The target was the PTS EIIB type-3 domain-containing protein from Clostridium.

Target sequence: MVNILVLCAGGMTSSLFVSKIVSEANKLGYNSTMEILSNKHKEDLDDKAIRFYYGGASLNKVNIKAQEEFYKTVKFVFLAPQVKYAFNDISEALKIYDIPCKVIDSMAFGRMNGKWVIDTLVDCRILAV

Starting binder sequence: HSSSSSEKKEKLIERAEKFLDKLEENYEKLDKRVEKLKEKGEDTEEIEKLMEEILQLMFELQIFEYKVKHSGDGDFEKIFEKIMEKVEKVLNQ

Co-folded model of the target and the binder:
Amino acid sequence: MVNILVLCAGGMTSSLFVSKIVSEANKLGYNSTMEILSNKHKEDLDDKAIRFYYGGASLNKVNIKAQEEFYKTVKFVFLAPQVKYAFNDISEALKIYDIPCKVIDSMAFGRMNGKWVIDTLVDCRILAV
Amino acid sequence: HSSSSSEKKEKLIERAEKFLDKLEENYEKLDKRVEKLKEKGEDTEEIEKLMEEILQLMFELQIFEYKVKHSGDGDFEKIFEKIMEKVEKVLNQ
Repeated sequence: MVNILVLCAGGMTSSLFVSKIVSEANKLGYNSTMEILSNKHKEDLDDKAIRFYYGGASLNKVNIKAQEEFYKTVKFVFLAPQVKYAFNDISEALKIYDIPCKVIDSMAFGRMNGKWVIDTLVDCRILAV
Repeated sequence: HSSSSSEKKEKLIERAEKFLDKLEENYEKLDKRVEKLKEKGEDTEEIEKLMEEILQLMFELQIFEYKVKHSGDGDFEKIFEKIMEKVEKVLNQ
């Protein structure tokens, strides 16, 4: 399972954008789904499947530690541009677990360009071509 | 199945896409201004707030398109006009 986080300001914007990401991934032949980021996550057995988690940008060392086994499975964290103010704090908390963190390009996010997210994951070698 | 209702929905989506293009163009112009001002060490806060507002309106238009495509009923023209009042205010700055 490849777990990817997409952290936004919240509301319908995040779920709609992540649905566009899932749609693009599946068009390209990946096996992807989406789920709300919560304090409980079940493990799946397919190491080729991708799950996009969406939620608010309240990630910190304390809540990462509280779900440490889940965060050890996270391969990448994206931040929406509206929450880029949190990049330094979130990125620092994620460095302990060697999790890359990137702010989504403002216009890619503004257009809900899910392909930009998939291309970034491929360029970073999180997803195979 | 009312082809008139489907045609109205398609026209609203097309108009929304047109204004998404205009908002994107405006955002890119403002982004270039911000880059130049930052190179000079000048204040960019007011322009960056406008750029954030543009992104928010682009989200509202795309949420609107989603609702038009996936909802059976609604006064979508009235909802669109309310969004457009904000868009025109931003584009006329």

All structures and effects on binding described here were determined by computation and not by experiment.

The first variant examined F59→G, in the binder's second helix. Predicted binding was greatly enhanced. The phenylalanine had rested against the target's T13, Q82, F109 and G110, whereas glycine only grazed T13 and M112, and the binder's I63 gained contact with the target's M12. Removing the ring may have let the helix settle more closely. The change was kept.

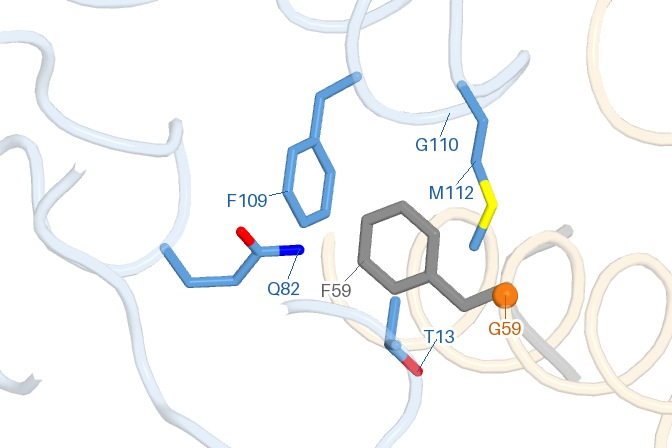
F59→G is shown with the old side chain in gray, the new residue in orange and the target's T13, Q82, F109, G110 and M112 in blue. Throughout, dashed lines are the polar contacts of just the one model drawn; the discussion ignores those that don't recur across predictions.

E28→V, in the first helix, likely left complex formation unaffected. The glutamate had only brushed the target's M107, and valine made no lasting contact, which suggested a position at the edge of the interface. E28 was retained.

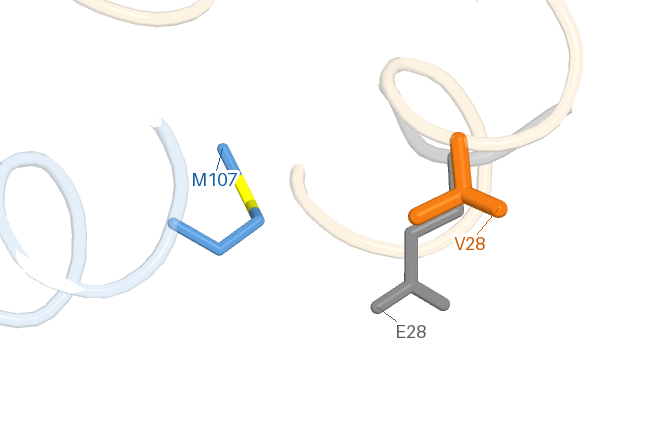
E28→V is shown beside the target's M107.

In terms of predicted binding, L55→R, in the second helix, was a large step backward from the best design so far. Leucine had packed against the target's P81 and S106; with arginine, the binder could not be placed reliably. A long, charged side chain was probably hard to accommodate in this close contact, and the change was dropped.

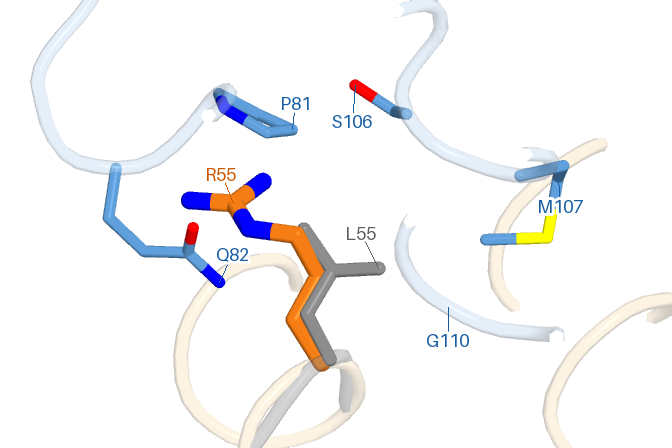
L55→R is shown on the earlier design's pose, near the target's P81, Q82, S106, M107 and G110.

With L20→M in the first helix, the binder's modelled hold on the target stayed about the same. Methionine lay against the target's R111, which leucine had scarcely reached, but the fuller contact brought no evident benefit. L20 remained.

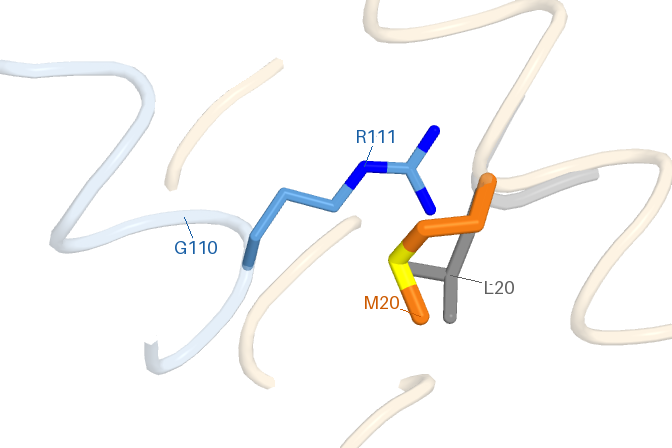
L20→M is shown beside the target's G110 and R111.

The next variant examined I63→A, in the second helix. Computed binding was diminished. Isoleucine had touched both M12 and T13 of the target, while alanine reached only M12. A single methyl group seemed too small to cover this patch, and the change was set aside.

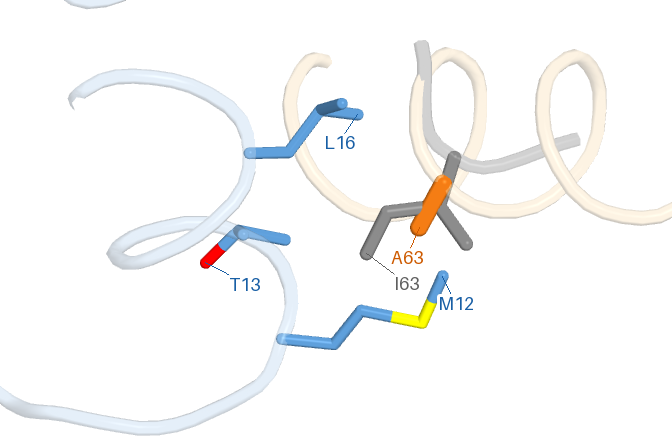
I63→A is shown with the target's M12, T13 and L16.

I63→P was predicted to disfavor complex formation strongly. Where isoleucine had met the target's M12 and T13, proline gave no dependable binding arrangement. Proline lacks the amide hydrogen needed for a helical hydrogen bond, so it may have distorted the helix that carried much of the interface. It was not adopted.

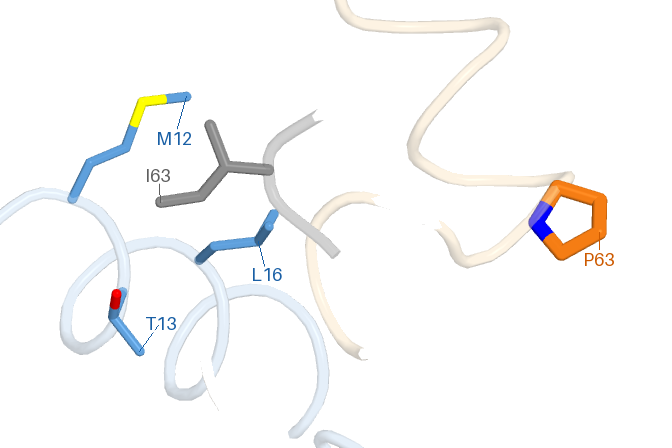
I63→P is overlaid on the earlier design's pose, with the target's M12, T13 and L16.

For predicted binding, K67→I, farther along the second helix, was neither a gain nor a loss. The lysine had leaned on the target's M12, and isoleucine made no persistent contact in its place. That interaction apparently contributed little, and K67 stayed.

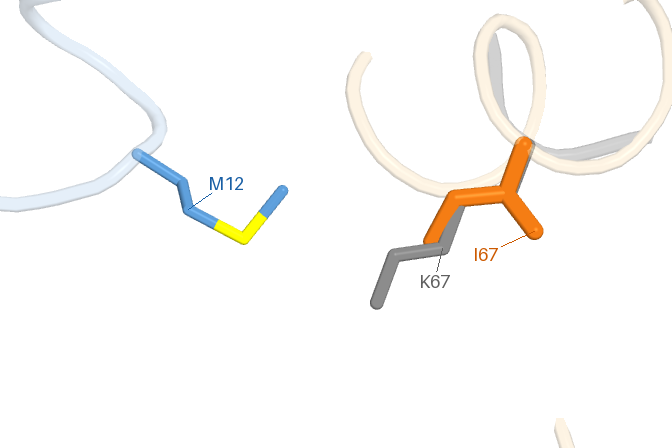
K67→I is shown next to the target's M12.

When L20→P was present, the binder's modelled grip loosened. In place of leucine's glancing contact, the backbone at position 20 formed a hydrogen bond with the target's R111, but the binder's E17 lost its salt bridge to that arginine. Since methionine had been tolerated here, disturbance of the first helix by proline was a plausible cause. The change was discarded.

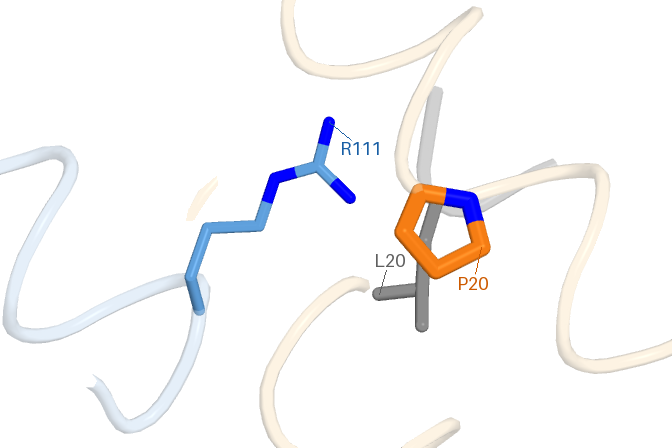
L20→P is shown next to the target's R111.

Another variant examined I63→V. Predicted binding was enhanced, and the change was carried forward. Valine packed against the target's M12 and T13 just as isoleucine had, so the contacts alone did not explain the gain. Taken with the alanine result, it suggested that the site suited a branched side chain long enough to reach both residues, with no bulk to spare.

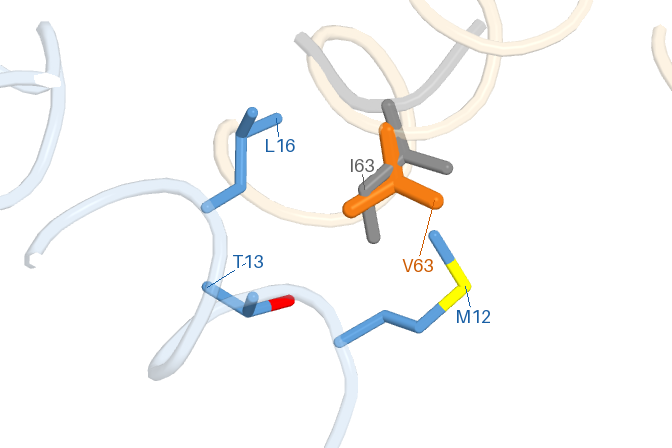
I63→V is shown with the target's M12, T13 and L16.

Y66→F, in the second helix, likely made little difference to complex formation. Both rings lay against the target's L16, so the tyrosine hydroxyl appeared dispensable in this nonpolar contact. Y66 was left in place.

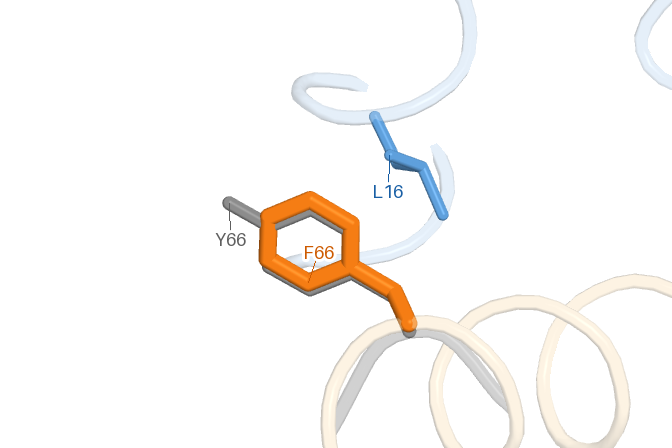
Y66→F is shown beside the target's L16.

In terms of computed binding, L55→V was an improvement over the best design so far. Valine kept leucine's contact with the target's S106 and gave up the one with P81. Meanwhile, the binder's Q62 exchanged its packing against the target's R111 for a hydrogen bond to that residue's backbone. The shorter, still nonpolar side chain may have allowed the helix to shift into a better fit. The change was incorporated.

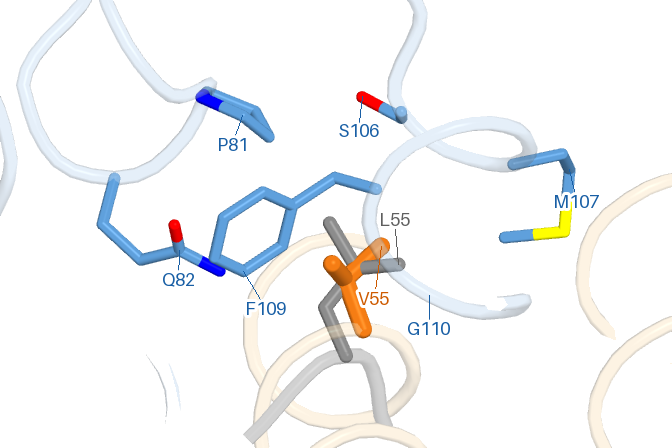
L55→V is shown among the target's P81, Q82, S106, M107, F109 and G110.

With Y27→I in the first helix, the binder's predicted hold loosened sharply. Tyrosine had hydrogen-bonded to the target's S106 and packed against both S106 and M107. Isoleucine kept only the M107 contact, and the binder's M58 lost touch with that residue. Contacts gained by the binder's E17, V55 and Q56, with the target's R111, F109 and Q82 respectively, did not compensate. The ring's reach and its hydroxyl may both have mattered, and Y27 was retained.

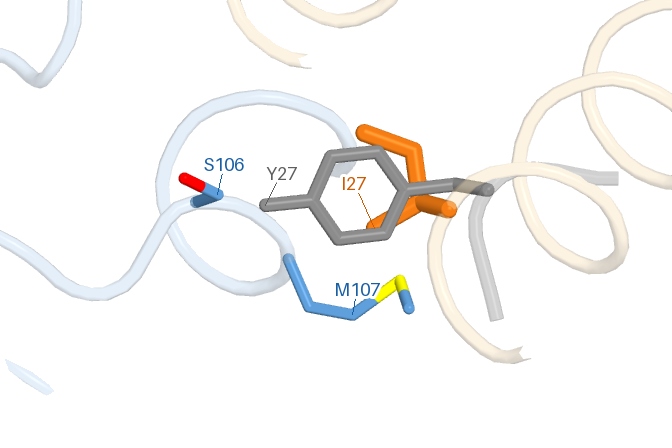
Y27→I is shown with the target's S106 and M107.

A further variant examined E24→S, also in the first helix. Modelled binding was greatly diminished. Glutamate had formed a salt bridge with the target's R111 while lying against both M107 and R111; with serine, no well-defined complex emerged. Short and uncharged, serine presumably could replace neither the ion pair nor the packing. E24 stayed.

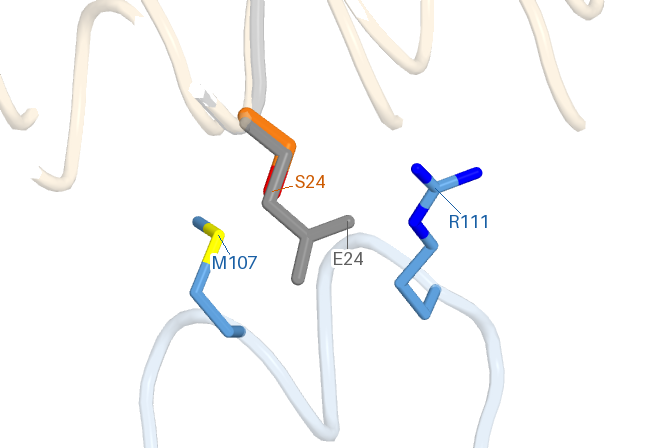
E24→S is laid onto the earlier design's pose, beside the target's M107 and R111.

Q62→E, in the second helix, likely weighed heavily against complex formation. Glutamine had hydrogen-bonded to the backbone of the target's G110 and R111 and packed against M112. In the altered pose, glutamate instead touched G10 and M12 and made hydrogen bonds to the backbone of G11, M12 and T13, as well as to the T13 side chain. A carboxylate cannot donate hydrogen bonds as an amide can, which may explain why it left the original site for a cluster of backbone donors. The change was rejected.

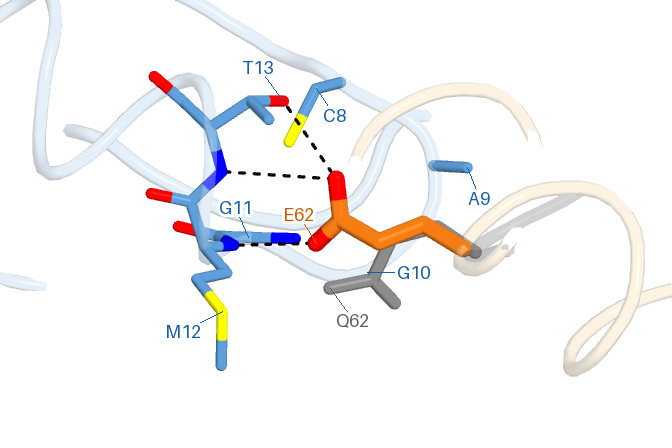
Q62→E is shown with the old binder laid onto the new pose, near the target's C8, A9, G10, G11, M12 and T13.

For predicted binding, V55→D fell far below the best design so far. Valine had rested on the target's S106, whereas aspartate left the binder without a trustworthy placement. As arginine had fared similarly, the position seemed intolerant of either charge, perhaps because of the cost of shielding it from water. V55 was kept.

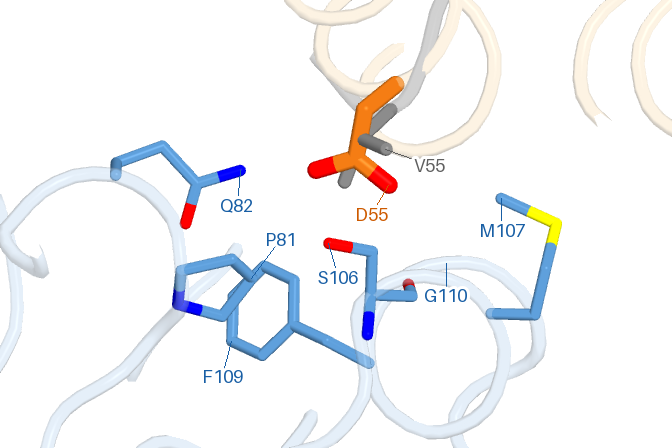
V55→D is overlaid on the earlier design's pose, among the target's P81, Q82, S106, M107, F109 and G110.

Once G59→R was introduced, the binder's computed grip weakened greatly. Glycine had only skimmed the target's T13, G110 and M112; arginine pressed against all three and F109, and hydrogen-bonded to T13 and the F109 backbone. The binder's Q56 and Q62 gained hydrogen bonds to the target's Q82 and K20, respectively, but its V63 lost contact with the target's M12. Like the original phenylalanine, arginine probably held the helix away from its best position despite making more contacts. G59 remained.

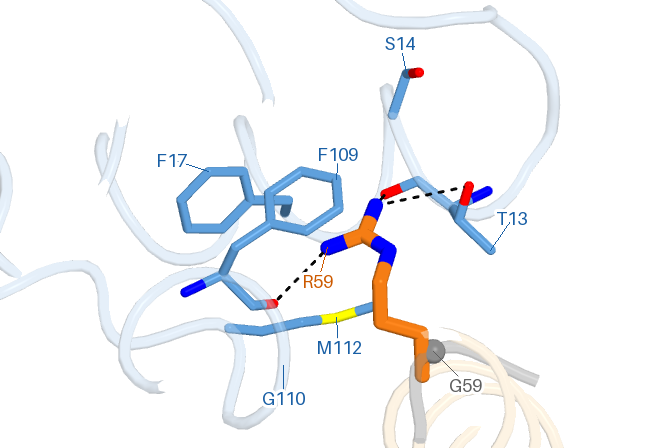
G59→R is shown with the target's T13, S14, F17, F109, G110 and M112.

The best design overall combined F59→G, I63→V and L55→V. It was predicted to bind far better than the starting design, and its interface was modelled with confidence.

Final binder sequence: HSSSSSEKKEKLIERAEKFLDKLEENYEKLDKRVEKLKEKGEDTEEIEKLMEEIVQLMGELQVFEYKVKHSGDGDFEKIFEKIMEKVEKVLNQ

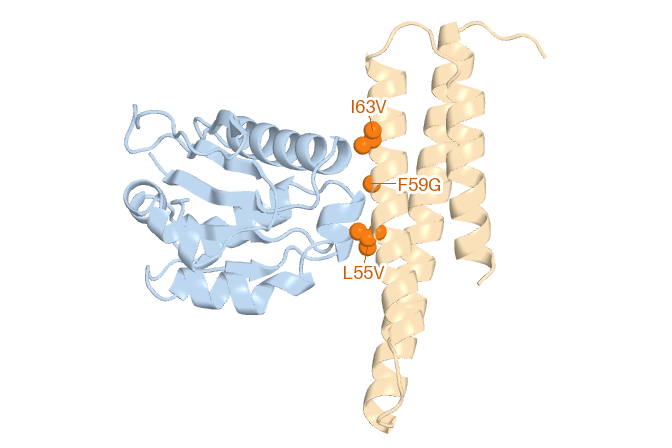
The final complex is shown with the target in pale blue, the binder in pale orange and the side chains that differ from the start as orange spheres.

Against this target, the predictions favored a binder that combined polar anchors with a compact face on its second helix. Among the anchors, binder position 24 called for an acidic side chain able to pair with the target's R111, position 27 for a tyrosine spanning S106 and M107, and position 62 for a neutral amide that hydrogen-bonded to the backbone of G110 and R111. The binder's D21 also paired with R111, and its M58 covered M107, G110 and R111, although neither was varied.

On the compact face, the predictions favored glycine at binder position 59 and valine at 55 and 63, the former against the target's S106 and the latter against M12 and T13. Either tyrosine or phenylalanine served at 66, over the target's L16, while positions 28 and 67 accepted the substitutions tried and position 20 accepted methionine. They disfavored bulk at 59, either charge at 55, a carboxylate at 62, shortening 24, 27 or 63 too far, and proline within the helices. Additional contacts did not by themselves improve predicted binding, and every gain came from a smaller side chain.